# Mutating a minibinder against a Propionibacteriaceae bifunctional nuclease family protein

The starting design was a 70-residue minibinder that laid two helices against its target, a bifunctional nuclease family protein from Propionibacteriaceae (possibly just one domain of it). Nothing was tested at the bench: all structures and binding outcomes here were computed.

Target sequence: MIQLLFGDVRVTDHAVSPVLVLKELDGERQLAIWISAAAGAAILSALEPESVDYPSTHDLLVEALASQGALIERLNITSAADGIFHAELSINGMTVTCRASDGVALALRCGAPMFVADEVMADAGVTQAQLAAGDEWPESTADEVEQFRAFLANVNADDFDERS

Starting binder: NRRRERIVELLLQGLRALLRRGDEDSLELARVTVEVLRRIAEKNPAFREYLEEAEREFREAAEAYEARRQ

Structure prediction before any mutation:
Amino acid sequence: MIQLLFGDVRVTDHAVSPVLVLKELDGERQLAIWISAAAGAAILSALEPESVDYPSTHDLLVEALASQGALIERLNITSAADGIFHAELSINGMTVTCRASDGVALALRCGAPMFVADEVMADAGVTQAQLAAGDEWPESTADEVEQFRAFLANVNADDFDERS
Amino acid sequence: NRRRERIVELLLQGLRALLRRGDEDSLELARVTVEVLRRIAEKNPAFREYLEEAEREFREAAEAYEARRQ
């Protein structure tokens, strides 16, 4: 297992969907993971808490686990195929399957360490230079437009009120 | 406000990707995206510049699309 740090969430010239970048702790490799815009927002909100009056679903889940004495111990990215990354959370010694984006959103909120299987990094890892050049950006999926439509339907302008 | 700004940036970048696709369905979704940005700017004037940029880009793309149909 290779430890990862959060890098960025950004939109490229290549697709509608944003990309989650996770960086190798002790190396130059990174993972570029296509995520929904909603997932990107959830991850970004973990980095800049507050200004919202009630918890998001991810915040609520962390609070609910804590109320039961449960701790998210780590995130593991265990496999990848065709741009889909499979992940699991370790919670009080038990594993729970999750989307990579949900796992990252939760791990960042809890300060839980994030890891990737060596095989996944070997197969899917890219360097910063490759990301900057655009040579290793994954192709967008056929359903990314529909994912963006779903994200739009759930954006609430009241969450942006300057007095909140 | 950085979280809100990052989300608005995601909306604007998604809009731009839709405009580059340029087909009718993508342009309709781009129009919906501009409307969402308009409602955000009504709630928070700090995002007005993002709305203005989105409106300009959408208008230019919509005009180009109509020109191709004539």
């Amino acid at each position: 297992m290779i430890q990862l740090l959060f890098g960025d969430v950004r939109v490229t010239d290549h697709a509608v969907s944003p990309v989650l970048v996770l960086k190798e702790l002790d190396g130059e490799r990174q993972l570029a993971i296509w995520i929904s815009a909603a997932a990107g927002a959830a991850i970004l909100s973990a980095l800049e808490p507050e200004s919202v009056d009630y918890p998001s679903t991810h915040d609520l889940l962390v609070e609910a686990l804590a109320s039961q004495g449960a701790l998210i111990e780590r995130l593991n990215i265990t496999s990848a195929a065709d741009g889909i990354f499979h992940a699991e959370l370790s919670i009080n010694g038990m594993t729970v399957t999750c989307r990579a984006s949900d796992g990252v959103a939760l791990a960042l909120r809890c300060g839980a360490p994030m890891f990737v299987a060596d095989e996944v990094m070997a197969d899917a890892g890219v360097t910063q230079a490759q990301l900057a050049a655009g040579d290793e950006w994954p192709e967008s999926t056929a359903d990314e437009v529909e994912q963006f439509r779903a994200f739009l339907a759930n954006v609430n302008a009241d969450d942006f009120d300057e007095r909140s | 406000n950085r979280r809100r700004e990052r989300i608005v940036e995601l909306l604007l970048q998604g809009l731009r990707a839709l405009l580059r696709r340029g087909d009718e369905d993508s342009l309709e979704l781009a129009r919906v995206t501009v409307e969402v940005l308009r409602r955000i700017a009504e709630k928070n004037p700090a995002f007005r510049e993002y709305l203005e940029e989105a409106e300009r880009e959408f208008r230019e793309a919509a005009e180009a699309y109509e020109a191709r149909r004539q």

Binder helix 1 ran past the target helix bearing A41, L44 and S45 and along the target loop from V11 to P18. Both binder helices also met a largely hydrophobic stretch near the target's C-terminus, including F148, F151, L152, V155 and F160. Each trial mutated the best design so far, called the template, and was compared with it. Mutations always refer to binder residues.

## Trial 1: I40->Y

I40, in helix 2, rested against target A157 and F160. Carrying I40->Y, the binder was predicted to attach less firmly, and the template stayed. The variant could not be placed reliably, so its contacts were unknown. A long, rigid ring with a polar tip may not have fitted where the compact isoleucine sat.

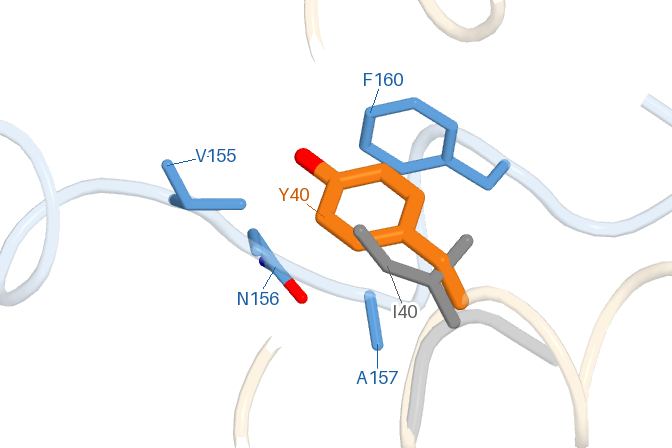
I40->Y overlaid on the template's pose near target V155, A157 and F160, with the old side chain gray, the new one orange and target residues blue. Dashes in these pictures mark polar contacts in a single prediction; only those that persist from model to model count as bonds in the text.

## Trial 2: L10->A and Q13->N

In helix 1, L10 touched target P18 and Q13 touched target V11. This variant was dropped, as it was predicted to bind worse. No trustworthy pose emerged. Both mutations shortened side chains facing the target loop and may have left it poorly covered, but their effects could not be separated.

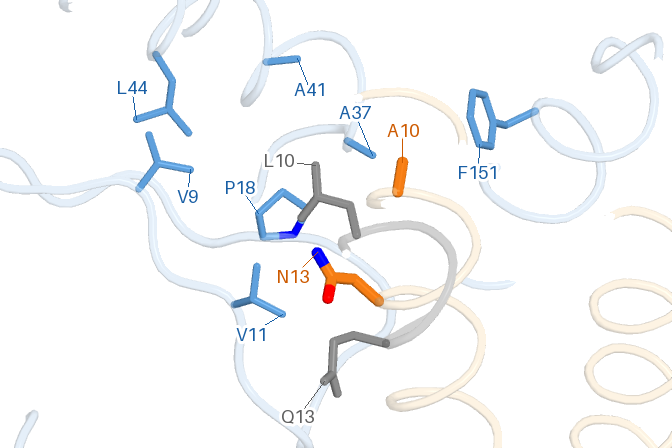
L10->A and Q13->N, with target V11, P18, A41, L44 and F151.

## Trial 3: L15->I and R20->N

L15 only grazed target F148, while R20, further along helix 1, lay against target D13. The variant was expected to bind about equally well and was not kept. I15 made no lasting contact, and N20 just brushed target E139. Binder L11 traded target F151 for V155, among other shifts. Neither original side chain seemed essential.

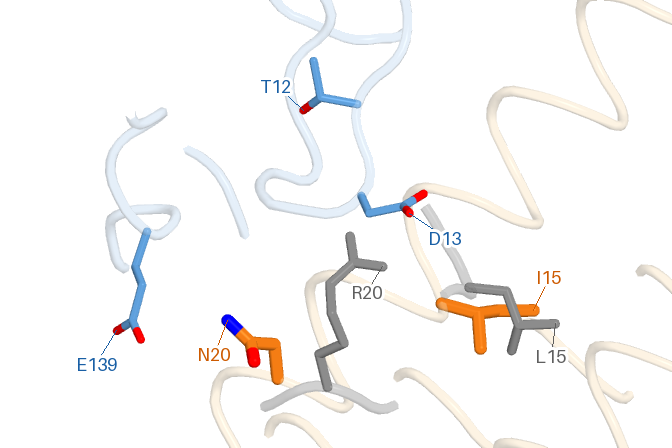
L15->I and R20->N, with target T12, D13 and E139.

## Trial 4: R4->K

R4, early in helix 1, leaned on target F160 and hydrogen-bonded to the backbone of target D159 and D161. R4->K made no predicted difference to binding, so arginine stayed. Lysine retained the F160 contact and the D161 bond, suggesting that arginine's forked tip was not required.

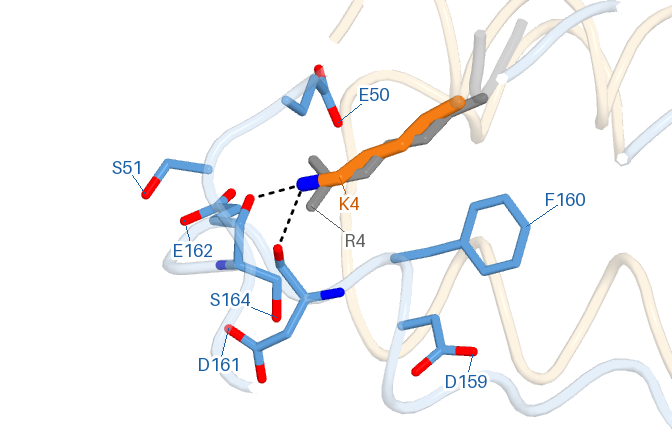
R4->K, with target D159, F160, D161 and E162.

## Trial 5: E28->D

E28, in helix 2, had no consistent contact with the target. Carrying E28->D, the binder was predicted to attach just as firmly, and the template was unchanged. Aspartate also stayed clear of the target; preserving the charge away from the interface presumably altered little.

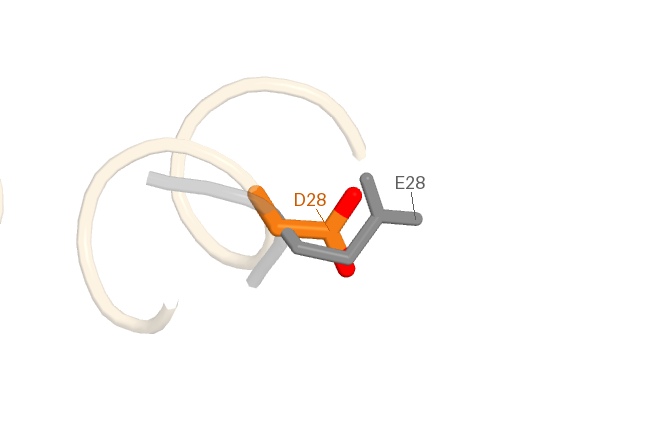
E28->D, with no target residue near enough to be drawn.

## Trial 6: A17->K

A17, in helix 1, sat against V16 of the target loop. The A17->K variant was discarded, with weaker binding predicted. It had no dependable pose. Although target acids lay nearby, a long, charged side chain probably lacked room where a single methyl group had met the loop.

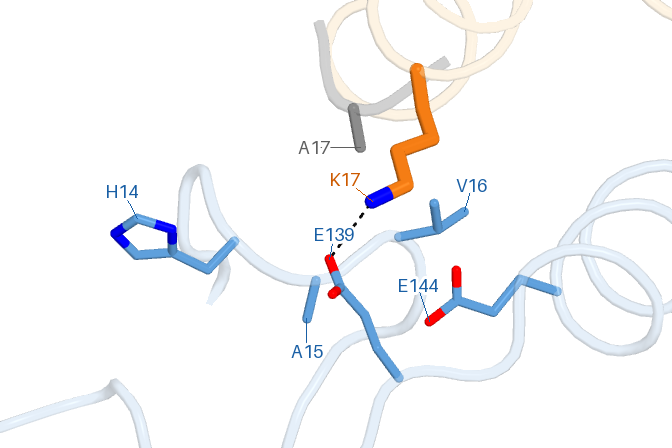
A17->K, with target H14, A15, V16, E139 and E144.

## Trial 7: V36->L and N44->S

V36, in helix 2, touched target V155. N44, in the following loop, hydrogen-bonded to the backbone of target F160 and lay against E162. The variant bound about equally in the model and was set aside. L36 still met V155, while S44 hydrogen-bonded to E162 instead. Each replacement apparently did a job similar to the original's.

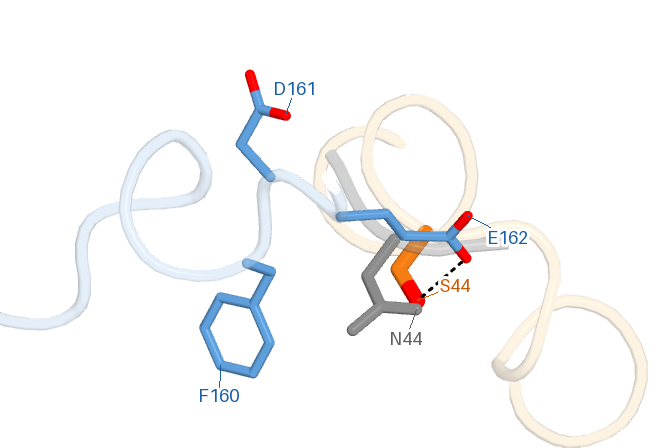
N44->S, one of the two mutations, with target F160, D161 and E162.

## Trial 8: L11->A

L11, in helix 1, packed against the ring of target F151. L11->A left predicted binding unchanged and was not adopted. Alanine only skimmed target F148, F151 and L152, while binder I7 gained a contact with target V155. Losing most of a hydrophobic side chain at no cost suggested that leucine had been using this site poorly.

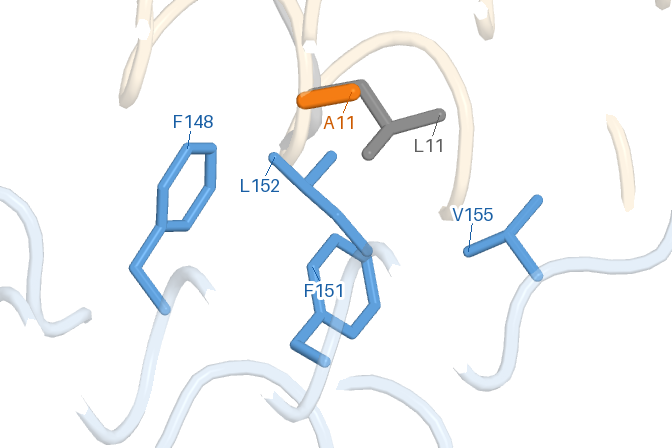
L11->A, with target F148, F151, L152 and V155.

## Trial 9: R3->E and R21->F

At opposite ends of helix 1, R3 touched target S45 and R21 touched target V145. Carrying both mutations, the binder was predicted to attach less firmly, so neither was kept. The model settled on no convincing pose. Removing two positive charges and adding a negative one may have been unfavorable near target E48 and E139, though either mutation could have been responsible.

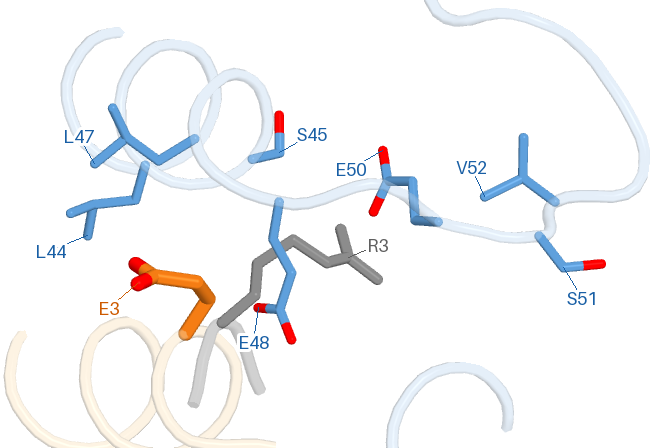
R3->E, one of the two mutations, with target L44, S45, E48 and E50.

## Trial 10: N44->G

Loop residue N44 still had its hydrogen bond to the target F160 backbone and its contact with E162. The N44->G variant brought neither gain nor loss in predicted binding, and the template stood. Glycine hardly reached either residue. Together with the serine variant, this suggested that asparagine's bond contributed little.

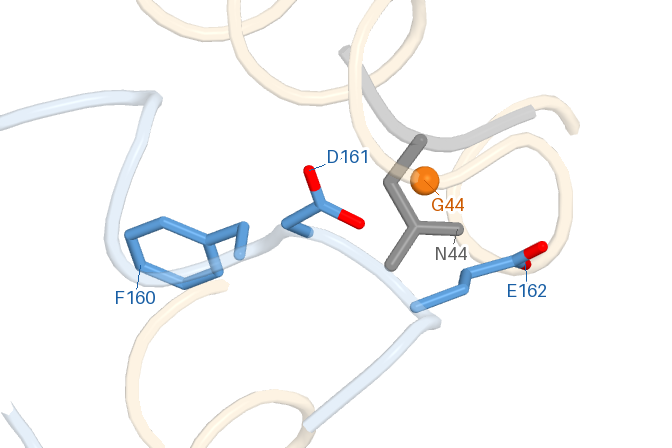
N44->G, with target F160, D161 and E162.

## Trial 11: L11->I

This mutation rearranged the side chain of L11, the helix 1 residue against target F151, without changing its size. The variant was predicted to bind far better and became the template. I11 held on to F151 and also reached target V155. Isoleucine branches closer to the backbone, which may have let it fit between the two. Since alanine had matched leucine, shape seemed to matter more than bulk, although one added contact hardly explained so large a gain.

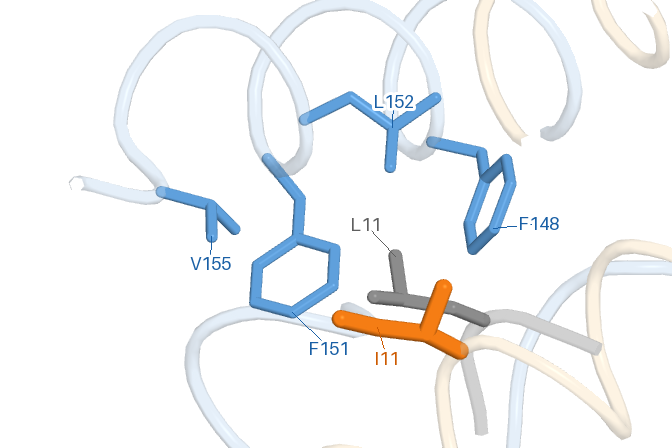
L11->I, with target F148, F151, L152 and V155.

## Trial 12: R3->Y and R4->Q

In the new template, R3 touched target S45. R4 contacted target F160 and hydrogen-bonded to S164 and the backbone of D159 and D161. The pair improved predicted binding and was carried forward. Y3 spread across target L44, S45, E48 and V52, while Q4 kept the F160 contact and the D159 bond. The ring's broad coverage was a plausible source of the gain, but neither mutation was tried alone.

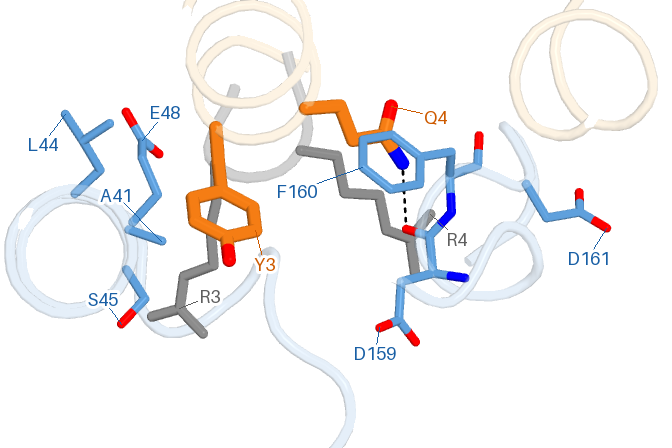
R3->Y and R4->Q, with target L44, S45, E48, D159 and F160.

## Trial 13: K43->N

K43, at the end of helix 2, lay on target A157 and formed a salt bridge with D158. Carrying K43->N, the binder was expected to attach with equal firmness, so lysine remained. Asparagine still touched A157 and hydrogen-bonded to its backbone and to D158. The salt bridge appeared replaceable, perhaps because charge pairs exposed to water often yield little net benefit.

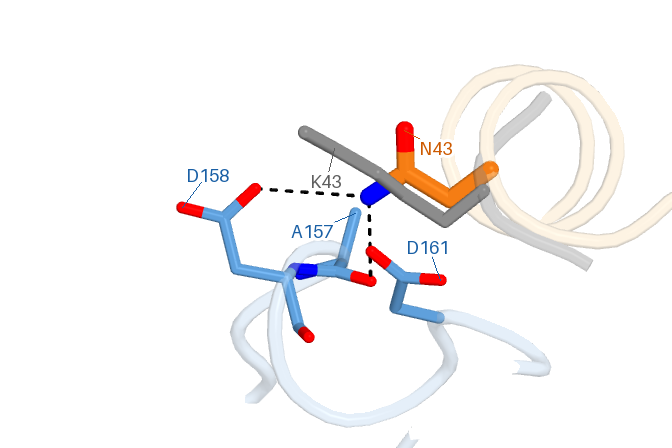
K43->N, with target A157, D158 and D161.

## Trial 14: R2->N and K43->V

R2, at the start of helix 1, touched target E48, and K43 still met target A157 and D158. This variant was a keeper, predicted to bind better, and replaced the template. N2 hydrogen-bonded to E48, and V43 nestled against target A157 and D161 without a salt bridge. Binder Y3, Q4 and L10 also gained contacts. The new bond, the compact valine or both may have helped.

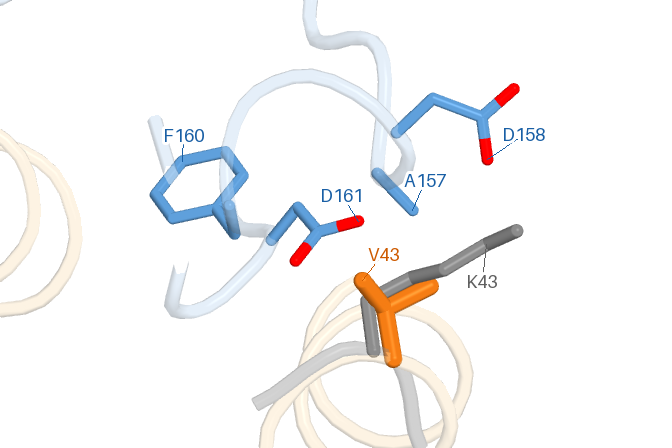
K43->V, one of the two mutations, with target A157, D158, F160 and D161.

## Trial 15: A17->G

By now A17, in helix 1, touched both A15 and V16 of the target loop. The A17->G variant bound better in the model and became the template. Glycine itself made only glancing contact, but binder Q13 gained target V16, R20 gained H14 and R21 gained E139, while I11 lost L152 and R20 lost a backbone bond to D13. Glycine usually destabilizes a helix, yet here it may have let the loop settle closer. Tight space would also explain the lysine result.

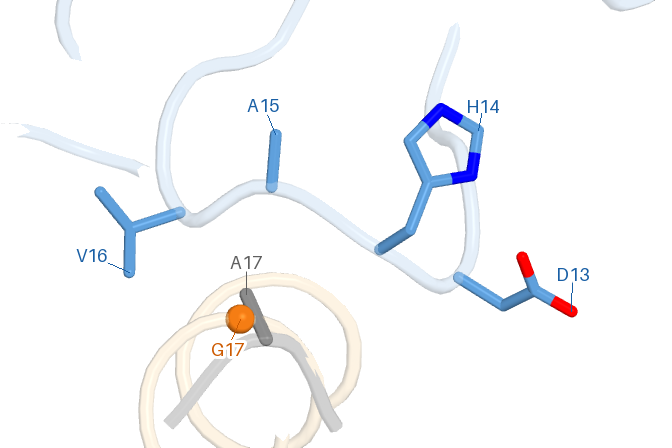
A17->G, with target D13, H14, A15 and V16.

## Trial 16: I40->R and F47->V

I40 still rested on target A157 and F160, while F47, in the loop after helix 2, only brushed F160. The pair impaired predicted binding and was rejected. R40 merely grazed target V155 and D159, V47 had no stable contact, and binder Q4 lost its hold on target D159 and F160. Stripping hydrophobic cover from F160 was a likely cause. That fitted the tyrosine result at position 40, although F47->V may have contributed.

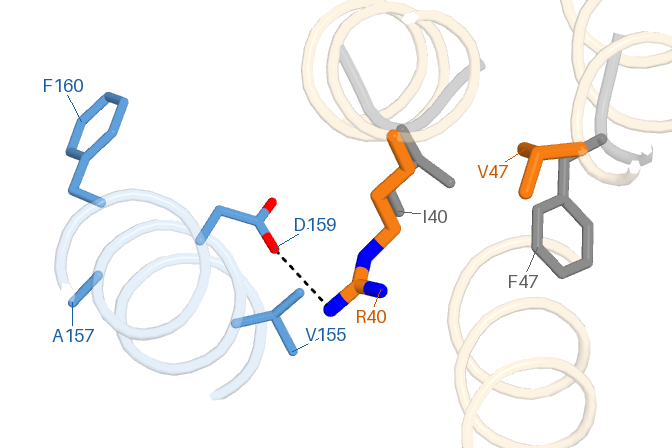
I40->R and F47->V, with target V155, A157, D159 and F160.

## The final design

The best design came from trial 15 and carried R2->N, R3->Y, R4->Q, L11->I, A17->G and K43->V. It was predicted to bind far better than the starting design, with a confidently modelled interface.

Final binder: NNYQERIVELILQGLRGLLRRGDEDSLELARVTVEVLRRIAEVNPAFREYLEEAEREFREAAEAYEARRQ

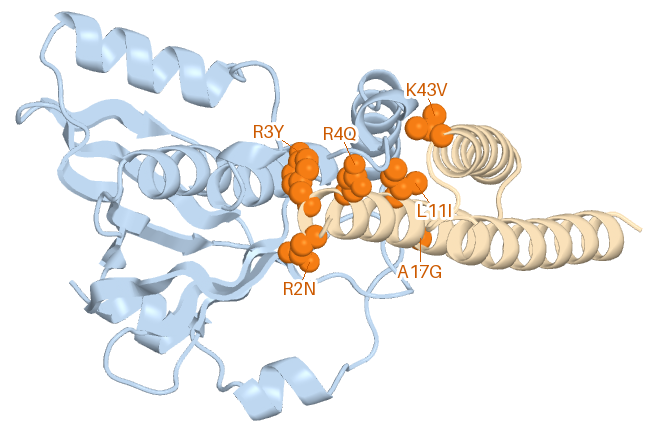
The final complex, with the target pale blue, the binder pale orange and the side chains that differ from the start as orange spheres.

## What this target wants from a binder

The predictions favored well-fitted hydrophobic side chains on the target's C-terminal stretch. The clearest preferences were for isoleucine at binder position 11, against target F151 and V155, and at position 40, against A157 and F160. Binder I7, V8, L18, L29, T33 and V36 completed this surface, though most were never varied.

Along the target loop, the predictions favored glycine at binder position 17 and retaining L10 and Q13, which were only tested together. At the start of helix 1, they favored an aromatic ring at position 3, over target L44 and S45, flanked by amides at 2 and 4 that hydrogen-bonded to target E48 and the backbone of D159 to D161. Valine suited position 43, but all four of these choices came from paired mutations. Binder positions 28 and 44 tolerated the replacements tried.

The predictions argued against a long side chain at binder position 17, a bulky or charged one at 40, shortening 10 and 13 together, and combining glutamate at 3 with phenylalanine at 21. Although the target site was rich in acids, the favored design had shed four positive charges, suggesting that close fit counted for more than charge pairing.